The target is bacterial heat shock protein 15.

Target sequence: MEPKLRIDKWLWAVRFFKTRSLATAAISAGHVELNGQKIKPSHRVQSGDIVKFRRGDFSMTCEVLTLQEKRVSAPIAQACYTETEESRLAREAGREQRAIDRIIDSGLRGEGRPDKHQRRALKTLKEQDN

Starting binder sequence: GSFSEVFDAFMDIMMEIDPDDYSEDDIDEAVNRLRALMRGDNDAMFKIFKLFAKTFGFFGDDDDEDDEELYYRFQAFKNNPDLVREFIKFMLQ

All structures and binding effects described here are computed predictions that only experiments could confirm.

## Mutant 1

Predicted binding to the target after p.Phe3Leu is reduced. In the binder's first helix, Phe3 rests against target Ala29, a contact the smaller leucine does not hold. Binder Ser4 gains a hydrogen bond to target Arg54, but binder Phe10 loses target Leu22. The starting design remains the parent sequence.

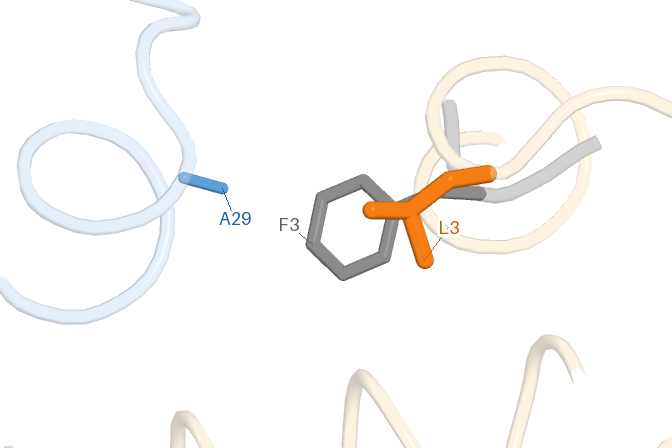
The p.Phe3Leu change beside target Ala29, with the old side chain gray, the new one orange and target residues blue. Here and below, any dashes link polar atoms that lie close in one sampled model; the description keeps to bonds found in a majority of the models.

## Mutant 2

The p.Asp62Val variant is predicted to bind far worse. Asp62 lies in a binder loop and has no steady target contact, yet with valine there is no reliable bound arrangement. The contacts do not explain this.

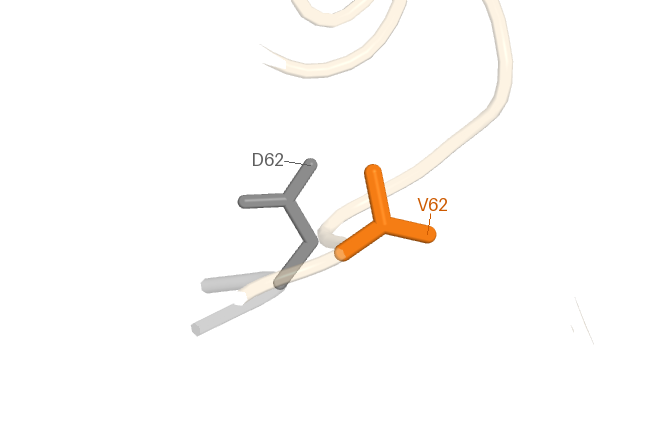
The p.Asp62Val change, overlaid on the parent's pose, with no target residue near enough to draw.

## Mutant 3

In the p.Phe3Tyr+p.Met11Phe+p.Met15Ile variant, the binder's modelled hold is weaker. Within helix 1, Tyr3 loses target Ala29, while Phe11 keeps target Phe17, Leu22 and Arg55 and adds Ala26. Ile15 retains the backbone hydrogen bond to target Lys18 but stops packing against it. Binder Phe10 also loses target Leu22. No single change can be blamed.

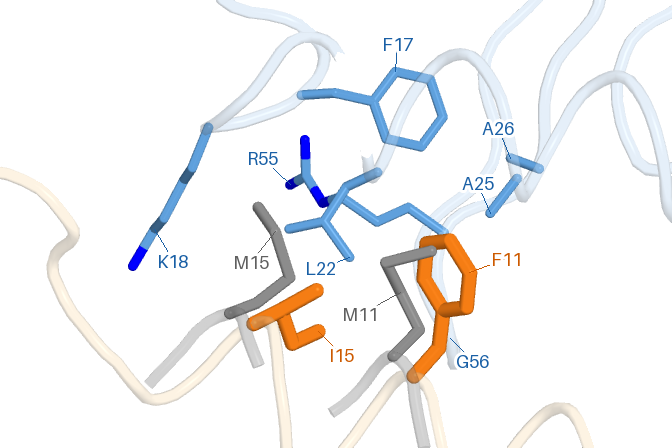
The p.Met11Phe and p.Met15Ile changes among target Phe17, Lys18, Leu22, Ala26 and Arg55.

## Mutant 4

The prediction is that p.Phe56Tyr greatly weakens binding. Phe56, in binder helix 3, lies against target Ser21, Thr24 and Ala25. Tyrosine adds only a hydroxyl, yet leaves no dependable pose, perhaps because that polar tip is hard to accommodate here.

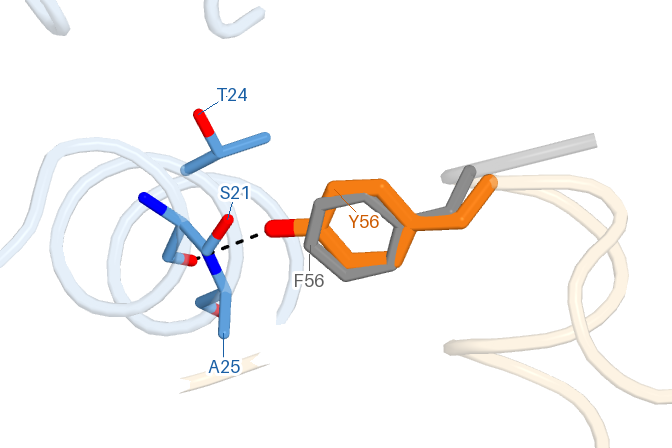
The p.Phe56Tyr change beside target Ser21, Thr24 and Ala25.

## Mutant 5

After p.Pro19Ala, computed binding is reduced. The binder's loop residue Pro19 nestles against target Lys18 and Thr19, whereas alanine only grazes Thr19. Proline's ring probably supplies both contact surface and loop stiffness.

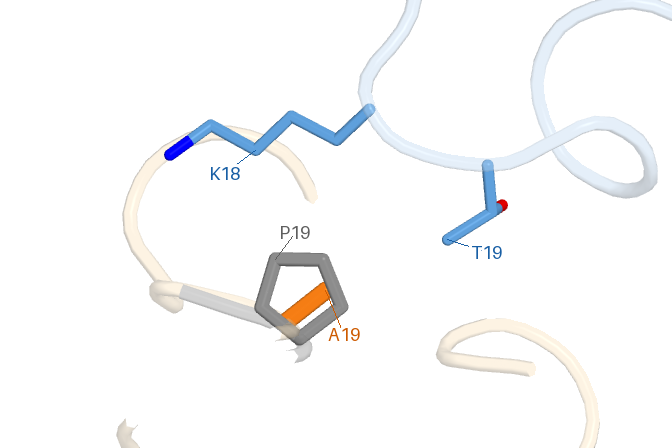
The p.Pro19Ala change beside target Lys18 and Thr19.

## Mutant 6

For p.Ser4Asp+p.Leu51Met+p.Phe90Gly, the modelled interface is far worse, with no convincing pose. In the parent sequence, Ser4 brushes target His31 and Arg54, Leu51 sits against target Ser28 and Ala29, and Phe90 skims target Ser21. These changes span three binder helices, and their effects cannot be separated here.

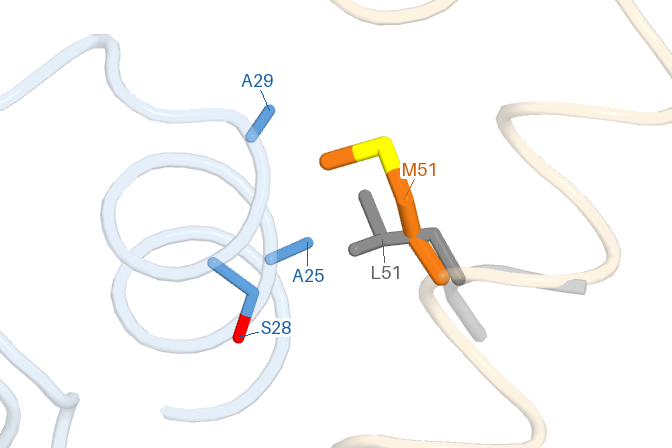
The p.Leu51Met change, overlaid on the parent's pose, near target Ala25, Ser28 and Ala29.

## Mutant 7

In the p.Ser4Asp+p.Leu51Met+p.Ala76Glu variant, the binder's predicted hold is much stronger. Asp4 forms a hydrogen bond to target His31, which serine only brushed. Met51 keeps leucine's contacts with target Ser28 and Ala29, and position 76, in helix 4, has no steady target contact before or after.

The new bond is a plausible contributor, but mutant 6 also carries Asp4 and Met51, so that pair does not guarantee a gain. All three changes enter the parent sequence together.

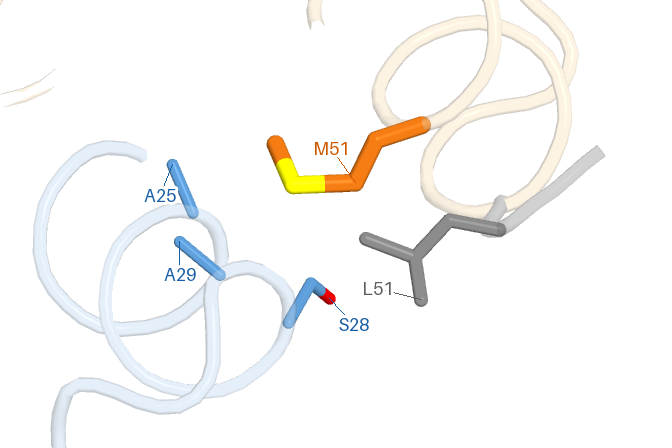
The p.Leu51Met change near target Ala25, Ser28 and Ala29.

## Mutant 8

The expectation is that p.Met15Glu sharply weakens binding. Binder Met15 lies against target Lys18 and Arg55 and makes a backbone hydrogen bond to Lys18. Glutamate might seem a natural partner for these positive residues, but no reliable pose emerges. Methionine probably suits the long hydrocarbon stems of their side chains.

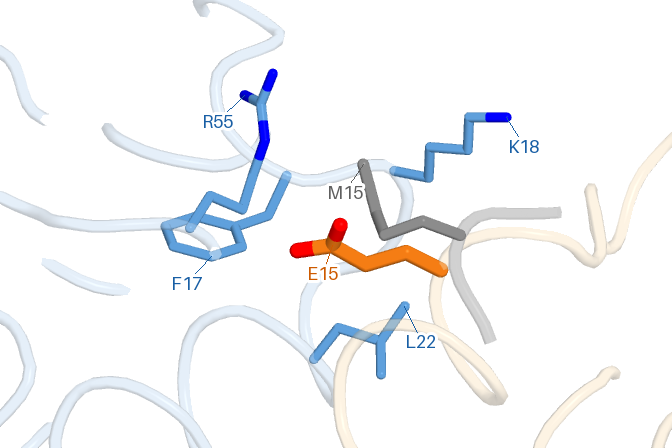
The p.Met15Glu change, overlaid on the parent's pose, among target Phe17, Lys18, Leu22 and Arg55.

## Mutant 9

Predicted binding after p.Phe56Met is essentially unchanged. Phenylalanine touches target Ser21 and Thr24 in the current parent, while methionine touches Thr24 and Ala25. Binder Phe10 loses target Leu22, and binder Thr55 loses its hydrogen bond to target Ser28. A long nonpolar chain can apparently replace the ring, but without a gain, Phe56 stays.

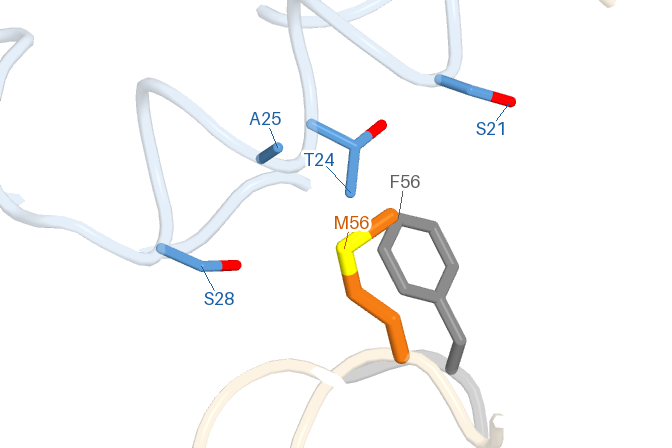
The p.Phe56Met change near target Ser21, Thr24, Ala25 and Ser28.

## Mutant 10

The p.Glu16Lys variant is predicted to bind better. Glu16, at the end of binder helix 1, has no steady target contact, and lysine only grazes target Lys18. So faint a contact does not explain the gain, although reversing a charge could have longer-range effects. Lys16 joins the parent sequence.

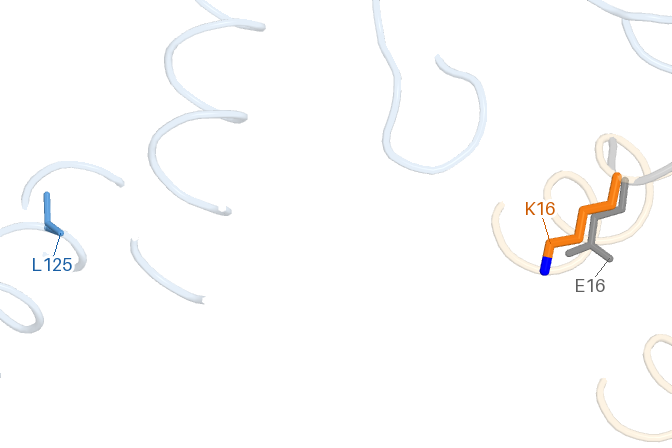
The p.Glu16Lys change with target Leu125.

## Mutant 11

With p.Phe7Ile, the binder's computed hold is much weaker. Phe7 reaches from helix 1 across target Ala25, Ala26, Ala29 and His31, and isoleucine yields no trustworthy pose. Small alanines leave room for a broad ring, which a shorter, branched side chain probably cannot fill.

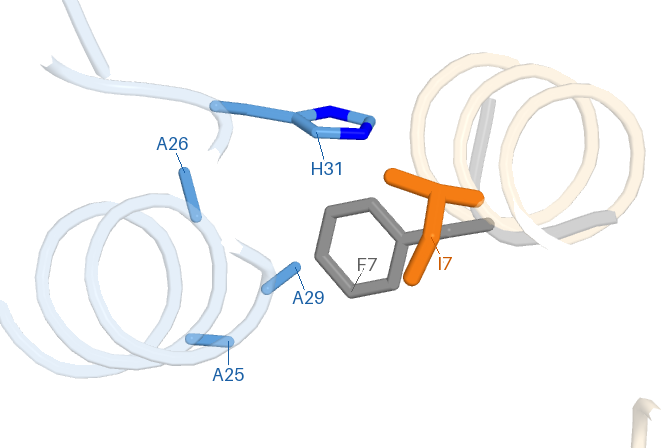
The p.Phe7Ile change, overlaid on the parent's pose, near target Ala25, Ala26, Ala29 and His31.

## Mutant 12

The prediction is that p.Phe56Thr weakens binding. Threonine gives up the ring's contacts with target Ser21 and Thr24, and neighboring binder Thr55 loses both its packing and its hydrogen bond with target Ser28. Alongside tyrosine and methionine, this suggests that position 56 needs length without a polar tip.

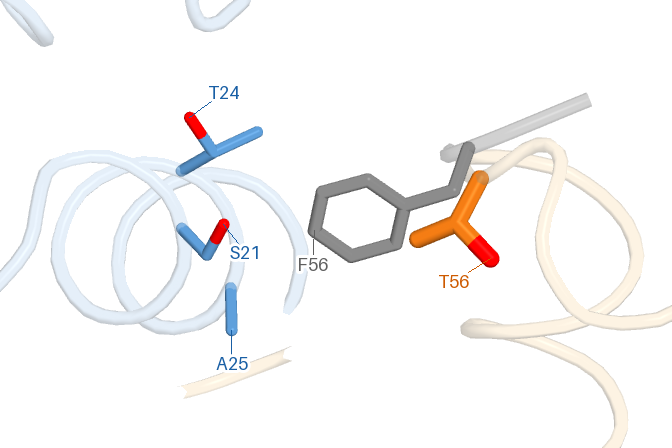
The p.Phe56Thr change near target Ser21, Thr24 and Ala25.

## Mutant 13

Modelled binding after p.Phe10Tyr is about the same. Either ring, projecting from binder helix 1, rests on target Leu22. Unlike position 56, this site seems to have room for a hydroxyl, but the parent sequence keeps Phe10.

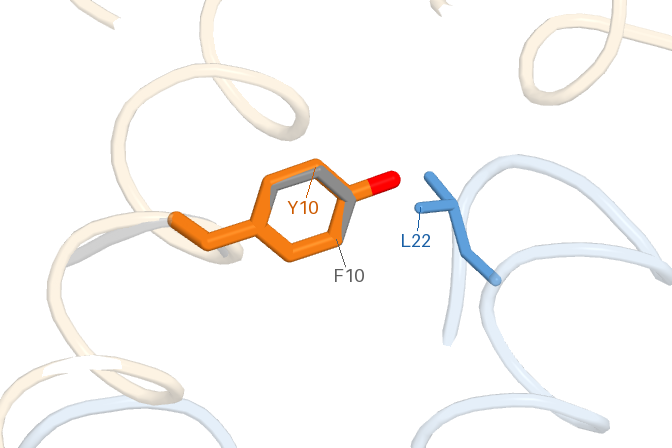
The p.Phe10Tyr change beside target Leu22, with the parent binder overlaid on the new pose.

## Mutant 14

The p.Phe90Gly variant is expected to bind much as its parent does. Both residues, in binder helix 5, only skim target Ser21, and the change is not kept. Losing the ring is tolerated here, so mutant 6 may reflect its particular combination of changes rather than Gly90 alone.

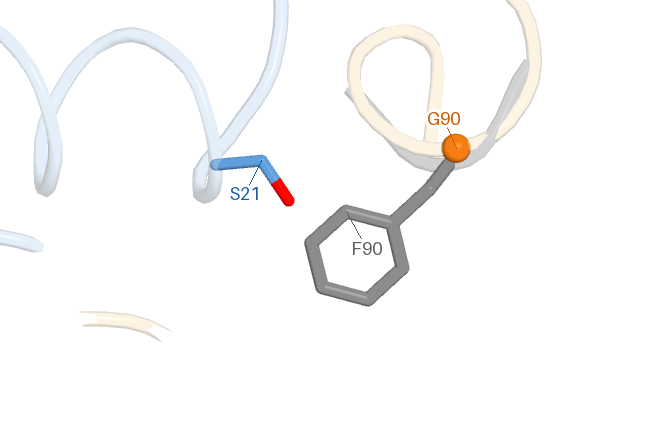
The p.Phe90Gly change near target Ser21.

## Mutant 15

In the p.Asp12Arg variant, the binder's predicted hold is stronger. Asp12 in helix 1 hardly reaches target Gly56, whereas arginine forms a salt bridge with target Asp57. Binder Met11 also gains target Gly56, and binder Ile17 gains a backbone hydrogen bond to target Lys18. Replacing a like charge with a long, oppositely charged side chain probably drives the improvement. Arg12 enters the parent sequence.

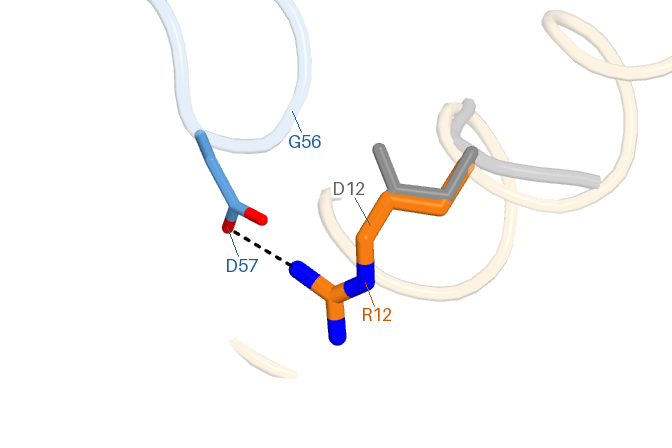
The p.Asp12Arg change beside target Gly56 and Asp57.

## Mutant 16

The expectation is that p.Asp8Thr weakens binding. Asp8, one helical turn from binder Arg12, forms a salt bridge with target Arg54 and touches Gly56. Neutral threonine keeps only the Gly56 contact, so the lost charge pair is the likely cost.

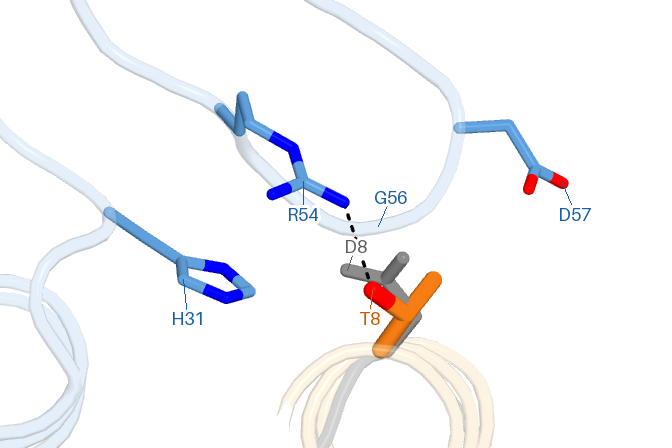
The p.Asp8Thr change near target His31, Arg54, Gly56 and Asp57.

## Mutant 17

Computed binding after p.Thr55Asp is greatly reduced. Thr55 in binder helix 3 both packs against target Ser28 and hydrogen-bonds to it. Aspartate holds neither contact, and adjacent binder Phe56 loses target Ser21 and Thr24. Threonine's hydroxyl and methyl probably suit this uncharged patch better than a carboxylate does.

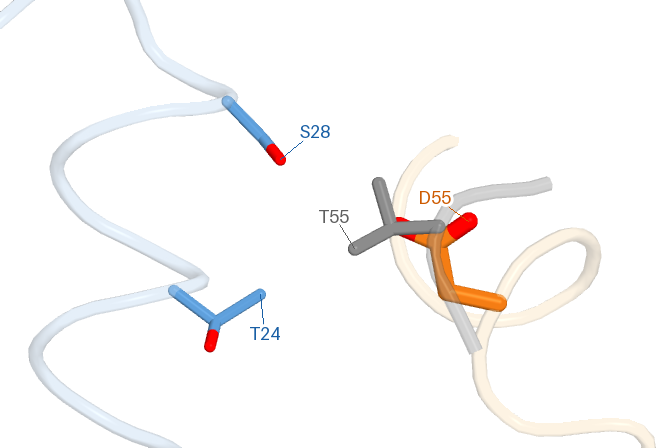
The p.Thr55Asp change near target Thr24 and Ser28.

## What the target wants

The best design is mutant 15, which carries p.Ser4Asp+p.Asp12Arg+p.Glu16Lys+p.Leu51Met+p.Ala76Glu. It has a confidently modelled interface and is predicted to bind far better than the starting design.

Final binder sequence: GSFDEVFDAFMRIMMKIDPDDYSEDDIDEAVNRLRALMRGDNDAMFKIFKMFAKTFGFFGDDDDEDDEELYYRFQEFKNNPDLVREFIKFMLQ

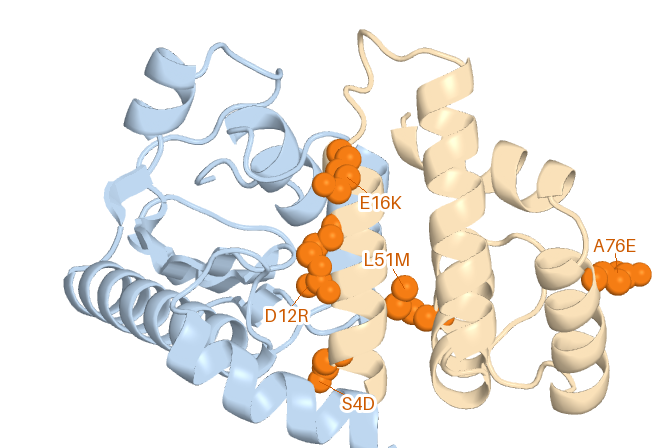
The final complex, with the target pale blue, the binder pale orange and side chains that differ from the start as orange spheres.

The predictions favor nonpolar cover over the target helix from Ser21 to Ala29. Binder Phe3 and Phe7 supply broad rings over its alanines, while Phe10, Met11, Met14 and Met91 gather around target Leu22. From binder helix 3, Met51 and Phe52 add packing, Thr55 hydrogen-bonds to target Ser28, and position 56 suits phenylalanine or methionine. At the target's Lys18 and Thr19 loop, binder Met15 and Pro19 are favored.

Beside this patch, the predictions favor individually matched polar partners: binder Asp8 for target Arg54, binder Arg12 for target Asp57 and, less certainly, binder Asp4 for target His31. Binder Lys16 is also favored, for reasons the contacts leave open.

They disfavor smaller aliphatic side chains at binder positions 3 and 7, alanine at 19, acids at 15 and 55, tyrosine or threonine at 56, and loss of the charge at 8. Even residues without steady target contact deserve care, as the predicted cost of replacing binder Asp62 with valine shows.